User: The target is an ATP synthase F1 complex delta/epsilon subunit N-terminal domain-containing protein from Bacteroidota.

Target sequence: MKLEIISPEKTYFKGDVDSVTLPGILGPFQILNNHAPLISLLTKGLIEFSTNGHIKEMKISDGFVEVSNNNITVCIDPIKKKVKLDE

Starting antibody Fv, with heavy chain (HC) and light chain (LC) each numbered sequentially: VH: QVQLVQSGAEVKKPGSSVKVSCKASGYTSGFYAISWVRQAPGQGLEYLGIILVMLKTINYNEKFKGRVTITADKSTSTAYMELSSLRSEDTAVYYCARINLRRSSPYYGFDVWGQGTMVTVSS VL: DVVMTQSPLSLPVTLGQPASISCRSSQSLLDSRGIIILYWFQQRPGQSPRRLIYEVSKRDSGVPDRFSGSGSGTDFTLKISRVEAEDVGVYYCMQFNFYGSTFGQGTKLEIK

Model: All structures and binding effects described here are computed predictions, not laboratory measurements.

User: What does HC Leu101 to Phe do?

Model: The leucine, in CDR-H3, rests against target Leu41 and Phe64. The edit is predicted to impair binding. The mutant cannot be placed reliably on the target, so a poor fit for the larger ring is only an inference.

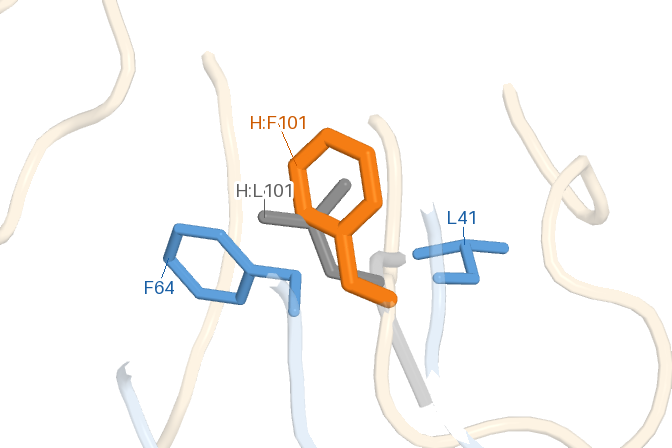
HC Leu101 to Phe is overlaid on the earlier pose, with the old side chain gray, the new one orange, and target Leu41 and Phe64 blue. Dashes in these pictures mark polar contacts in a single prediction; the discussion ignores those that don't recur across predictions.

User: What about HC Ser29 to Pro with HC Phe31 to His?

Model: Both lie in CDR-H1. Ser29 grazes target Pro8, while Phe31 contacts target Asp62, Gly63, Phe64, Cys75, Ile76 and Asp77. This mutant is expected to be a weaker binder. Its arrangement is uncertain, and either a stiffer loop or a more polar ring could be responsible.

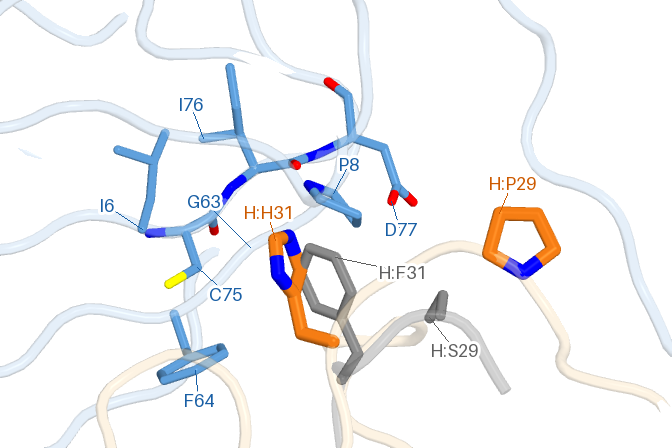
HC Ser29 to Pro and Phe31 to His are shown with target Pro8, Phe64 and Cys75.

User: And HC Phe31 to Ser with HC Arg103 to Tyr?

Model: Phe31 covers that same patch, and Arg103, in CDR-H3, meets target Ile25 and Leu41. The calculation disfavors the pair. No dependable complex emerges. Losing the ring at 31 may matter, but this mutant cannot separate the edits.

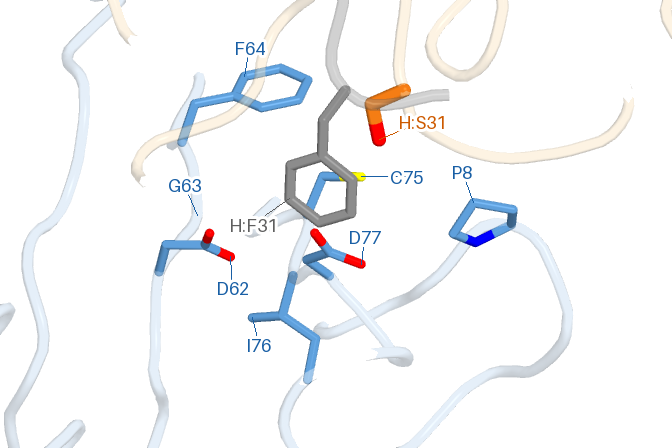
HC Phe31 to Ser appears with target Phe64, Cys75 and Ile76.

User: How do HC Thr57 to Asp and LC Ser32 to Thr fare together?

Model: HC Thr57 hydrogen-bonds to target Glu66, and LC Ser32 brushes target Leu38. Predicted binding is about unchanged, so neither edit is kept. Asp57 puts a negative charge beside Glu66, and Thr32 has no lasting contact. LC Tyr99 gains contact with target Pro37, while HC Arg102, HC Arg103 and LC Arg33 lose target Asp62, Ile25 and Phe29, respectively. The contacts do not explain why this costs so little.

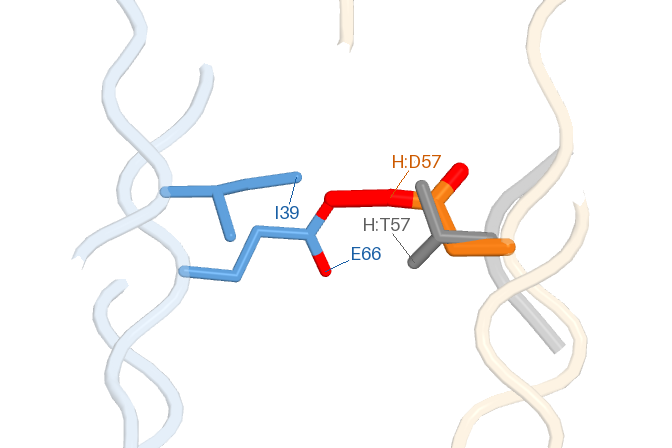
HC Thr57 to Asp is shown with target Ile39 and Glu66.

User: What happens with HC Phe31 to His and HC Arg102 to Leu?

Model: Both original residues touch target Asp62 and Asp77, and Arg102 forms a salt bridge with Asp77. Together the edits are predicted to diminish binding. The new contacts are unresolved; the changed ring, the lost charge or both could contribute.

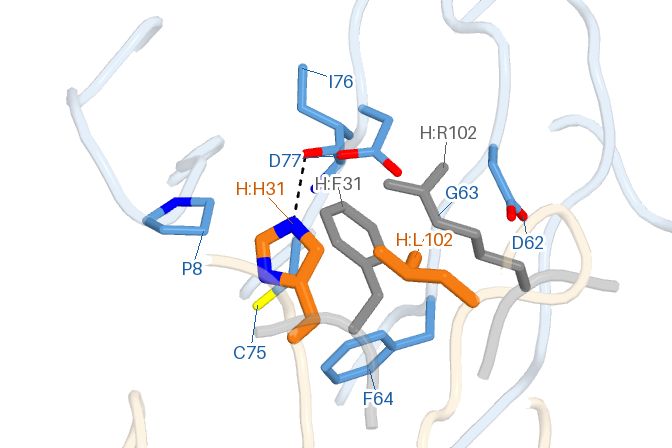
HC Phe31 to His and Arg102 to Leu appear with target Asp62, Phe64 and Asp77.

User: And HC Phe31 to Tyr with HC Leu55 to Lys?

Model: Leu55, in CDR-H2, touches target Thr73 and shares target Phe64 and Cys75 with Phe31. A weaker binder is expected. There is no trustworthy pose, but both edits add polar groups where a largely nonpolar surface may accommodate them poorly.

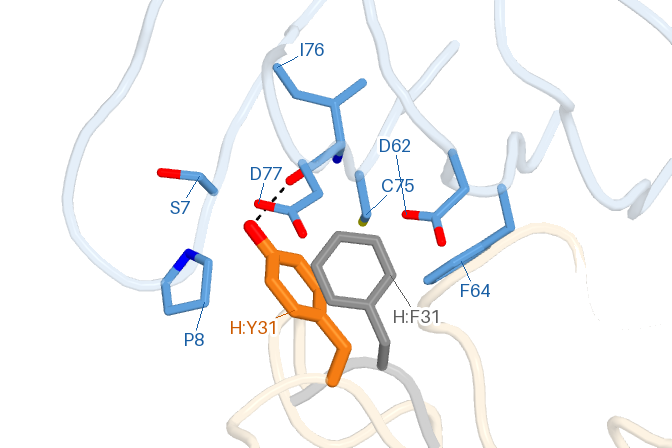
HC Phe31 to Tyr is drawn with target Phe64, Cys75 and Asp77.

User: What does HC Phe31 to Ala do alone?

Model: The ring spans target Asp62 to Phe64 and Cys75 to Asp77. Removing it is predicted to impair binding, leaving the start as the best design so far. The mutant's placement is uncertain, though a methyl group probably covers too little of this patch.

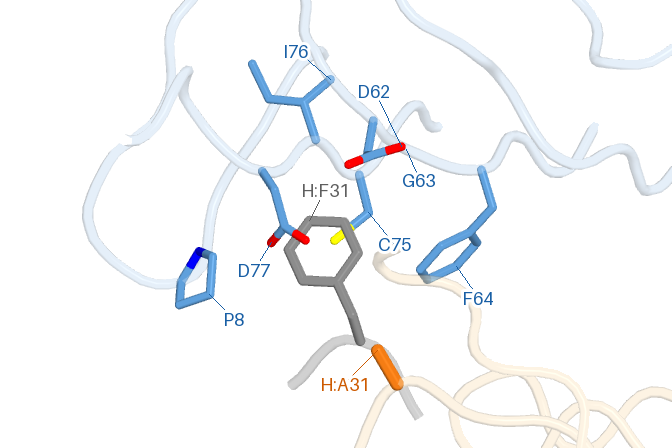
HC Phe31 to Ala is shown with target Gly63, Phe64 and Cys75.

User: How about HC Arg102 to Lys?

Model: The arginine lies against target Asp62 and pairs with target Asp77. The calculation rates the mutant about level, and arginine stays. Lysine loses the packing but keeps the salt bridge, suggesting that positive charge matters more here than exact shape.

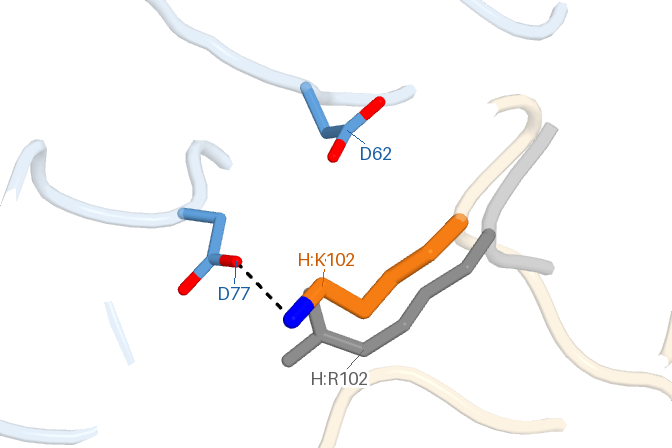
HC Arg102 to Lys appears with target Asp62 and Asp77.

User: What about LC Ile35 to Pro?

Model: This CDR-L1 isoleucine only skims target Ile25 and Leu41. The edit is predicted to improve binding and is carried forward in the best design so far. Proline settles against Leu41, although LC Tyr99 loses its packing with target Ile39. The compact, nonpolar ring may suit this hydrophobic spot while steadying the loop.

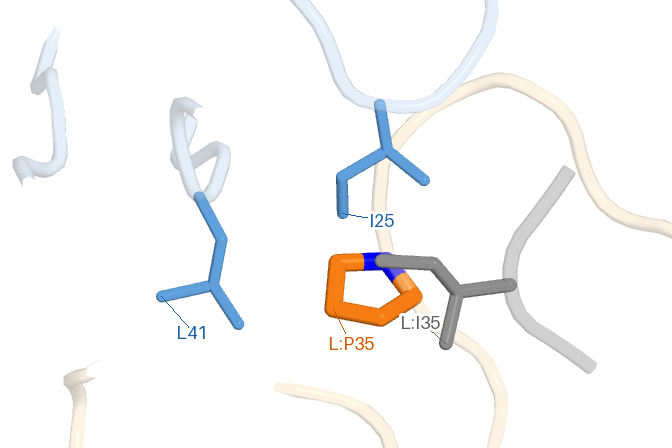
LC Ile35 to Pro is shown with target Ile25 and Leu41.

User: On that background, what does HC Phe31 to His do?

Model: Here Phe31 contacts target Gly63, Phe64, Cys75, Ile76 and Asp77. The mutant is expected to be a much weaker binder. No reliable pose is found, but this time histidine is the only edit. A smaller, more polar ring seems a poor substitute on this patch.

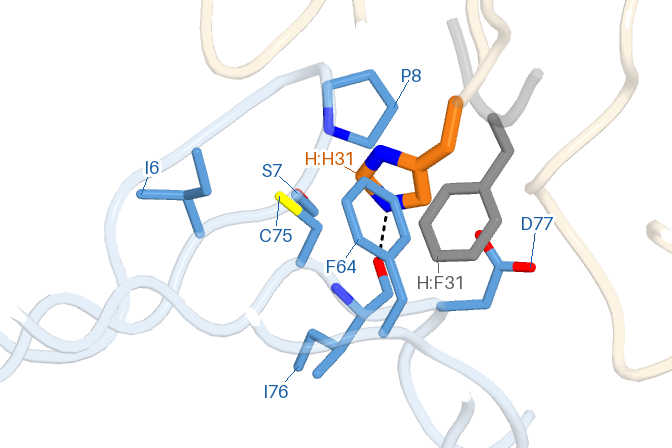
HC Phe31 to His is drawn with target Pro8, Phe64 and Cys75.

User: And HC Leu101 to Val?

Model: In the best design so far, Leu101 leans on target Phe64. Valine is disfavored by the calculation, and its contacts are unclear. Since phenylalanine also fares worse, the site probably needs leucine's reach and shape as well as its hydrophobicity.

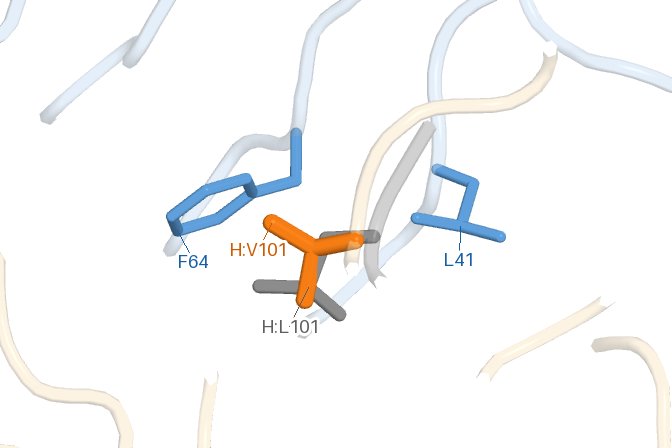
HC Leu101 to Val appears with target Leu41 and Phe64.

User: What does HC Thr28 to Ser do?

Model: This CDR-H1 threonine has no consistent contact with the target. Expected binding stays about the same, and the edit is not retained. Serine makes no stable contact either, so the missing methyl group probably matters little.

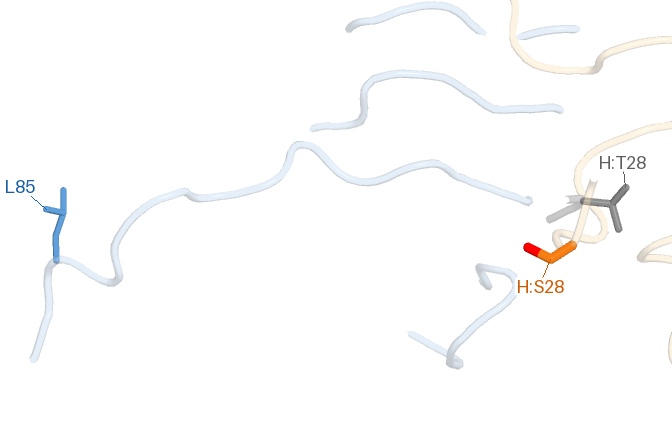
HC Thr28 to Ser is shown with target Leu85.

User: How about LC Arg33 to Phe with LC Gly34 to Gln?

Model: In the best design so far, Arg33 lightly touches target Pro37, Leu38 and Ser40, and Gly34 grazes target Ile39. The pair is predicted to boost binding, and both edits are kept. Phe33 nestles against target Phe29 and Leu38, while Gln34 meets Ser40 and hydrogen-bonds to the backbone of target Leu41. Nonpolar packing and the new bond could each help, but neither edit is isolated.

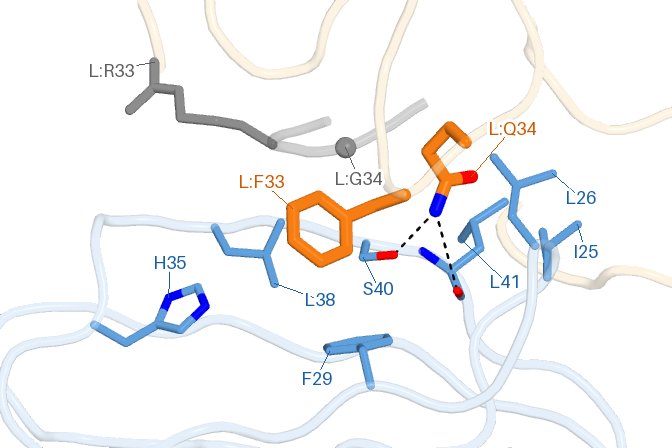
LC Arg33 to Phe and Gly34 to Gln appear with target Phe29, Leu38, Ser40 and Leu41, with the old binder overlaid on the new pose.

User: What happens with LC Phe98 to Ile?

Model: This CDR-L3 ring sits against target Ile39. The edit is predicted to diminish binding. Isoleucine still reaches Ile39, and HC Phe31 gains contact with target Asp62, so the contacts offer no clear explanation. A broad ring may simply cover Ile39 better.

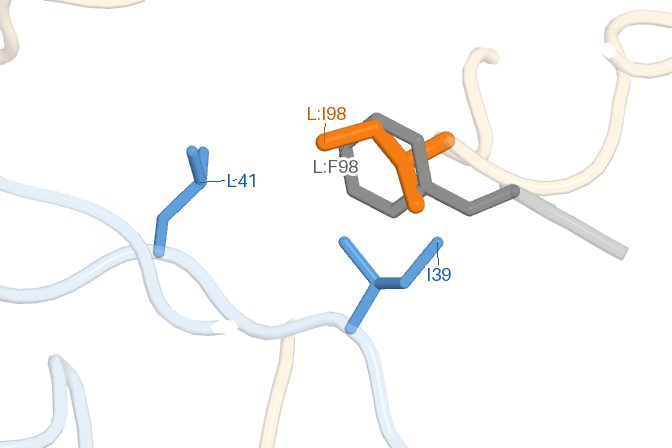
LC Phe98 to Ile is drawn with target Ile39 and Leu41.

User: And HC Phe31 to Gly with LC Tyr99 to Phe?

Model: HC Phe31 occupies its patch around target Phe64 and Cys75. LC Tyr99 lies along target Leu38 and Ile39, hydrogen-bonding to their backbone and that of target Pro37. The calculation disfavors this mutant. Gly31 retains only a faint contact with Phe64, while Phe99 touches Pro37, Leu38 and Ile39 without the hydrogen bonds. Either loss could contribute.

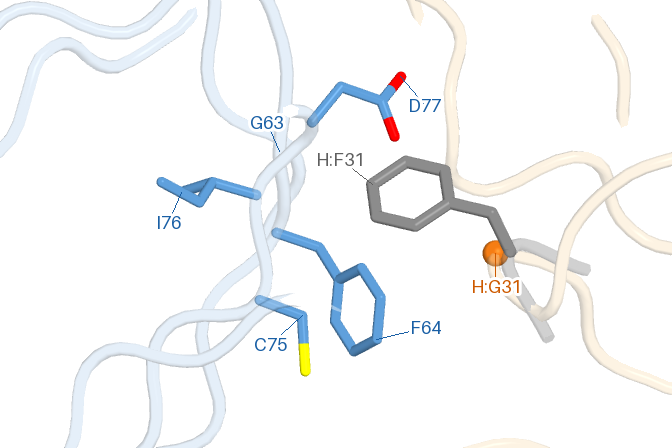
HC Phe31 to Gly is shown with target Phe64, Cys75 and Ile76.

User: What does HC Arg103 to Tyr do alone?

Model: In the best design so far, Arg103 contacts target Thr43, and its backbone hydrogen-bonds to target Asp62. This mutant is expected to be a much stronger binder, and the edit is kept. Tyrosine preserves the backbone bond and rests against target Ile25, a nonpolar partner likely to suit its ring. Its earlier pairing with HC Phe31 to Ser may have suffered from the serine, although the light chain also differs.

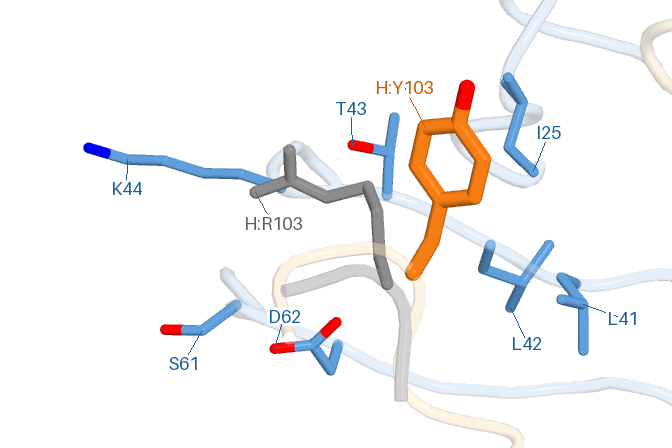
HC Arg103 to Tyr appears with target Ile25, Thr43 and Asp62.

User: Which design is best overall?

Model: It combines LC Arg33 to Phe, LC Gly34 to Gln, LC Ile35 to Pro and HC Arg103 to Tyr. It is expected to be a much stronger binder than the start, and its interface is modelled with confidence.

Its sequence is: VH: QVQLVQSGAEVKKPGSSVKVSCKASGYTSGFYAISWVRQAPGQGLEYLGIILVMLKTINYNEKFKGRVTITADKSTSTAYMELSSLRSEDTAVYYCARINLRYSSPYYGFDVWGQGTMVTVSS VL: DVVMTQSPLSLPVTLGQPASISCRSSQSLLDSFQPIILYWFQQRPGQSPRRLIYEVSKRDSGVPDRFSGSGSGTDFTLKISRVEAEDVGVYYCMQFNFYGSTFGQGTKLEIK

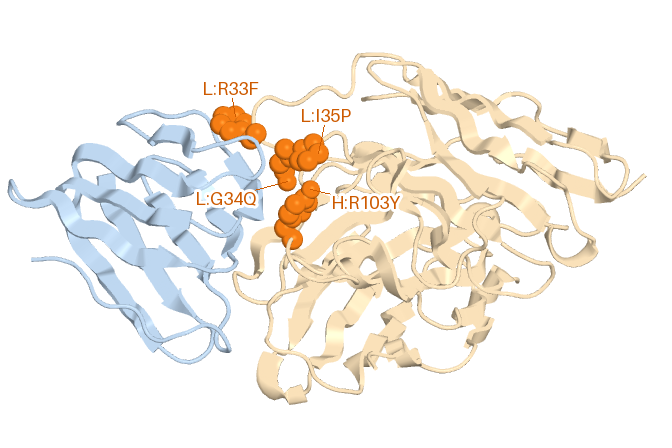
The whole complex shows the target in pale blue, the binder in pale orange, and side chains that differ from the start as orange spheres.

User: What does this target want from a binder?

Model: The predictions favor nonpolar cover around target Phe64 and Cys75, especially phenylalanine at HC 31 and leucine at HC 101. HC Leu52, Met54 and Leu55 extend that cover, though none is varied alone. Beside it, they favor tyrosine at HC 103 against target Ile25 and accept either arginine or lysine at HC 102 opposite target Asp77. HC Ser104 and Thr57 supply hydrogen bonds to target Asp62 and Glu66, respectively.

On the light chain, they favor LC Phe98 against target Ile39 and LC Pro35, which meets target Ile25 and Leu26 in the final model. LC Phe33, against target Phe29 and Leu38, is favored together with LC Gln34, whose contacts do not persist in that model. LC Tyr99 hydrogen-bonds to the backbone of target Leu38, though its separate contribution is unknown.

The predictions argue against small or more polar residues at HC 31, phenylalanine or valine at HC 101, and isoleucine at LC 98.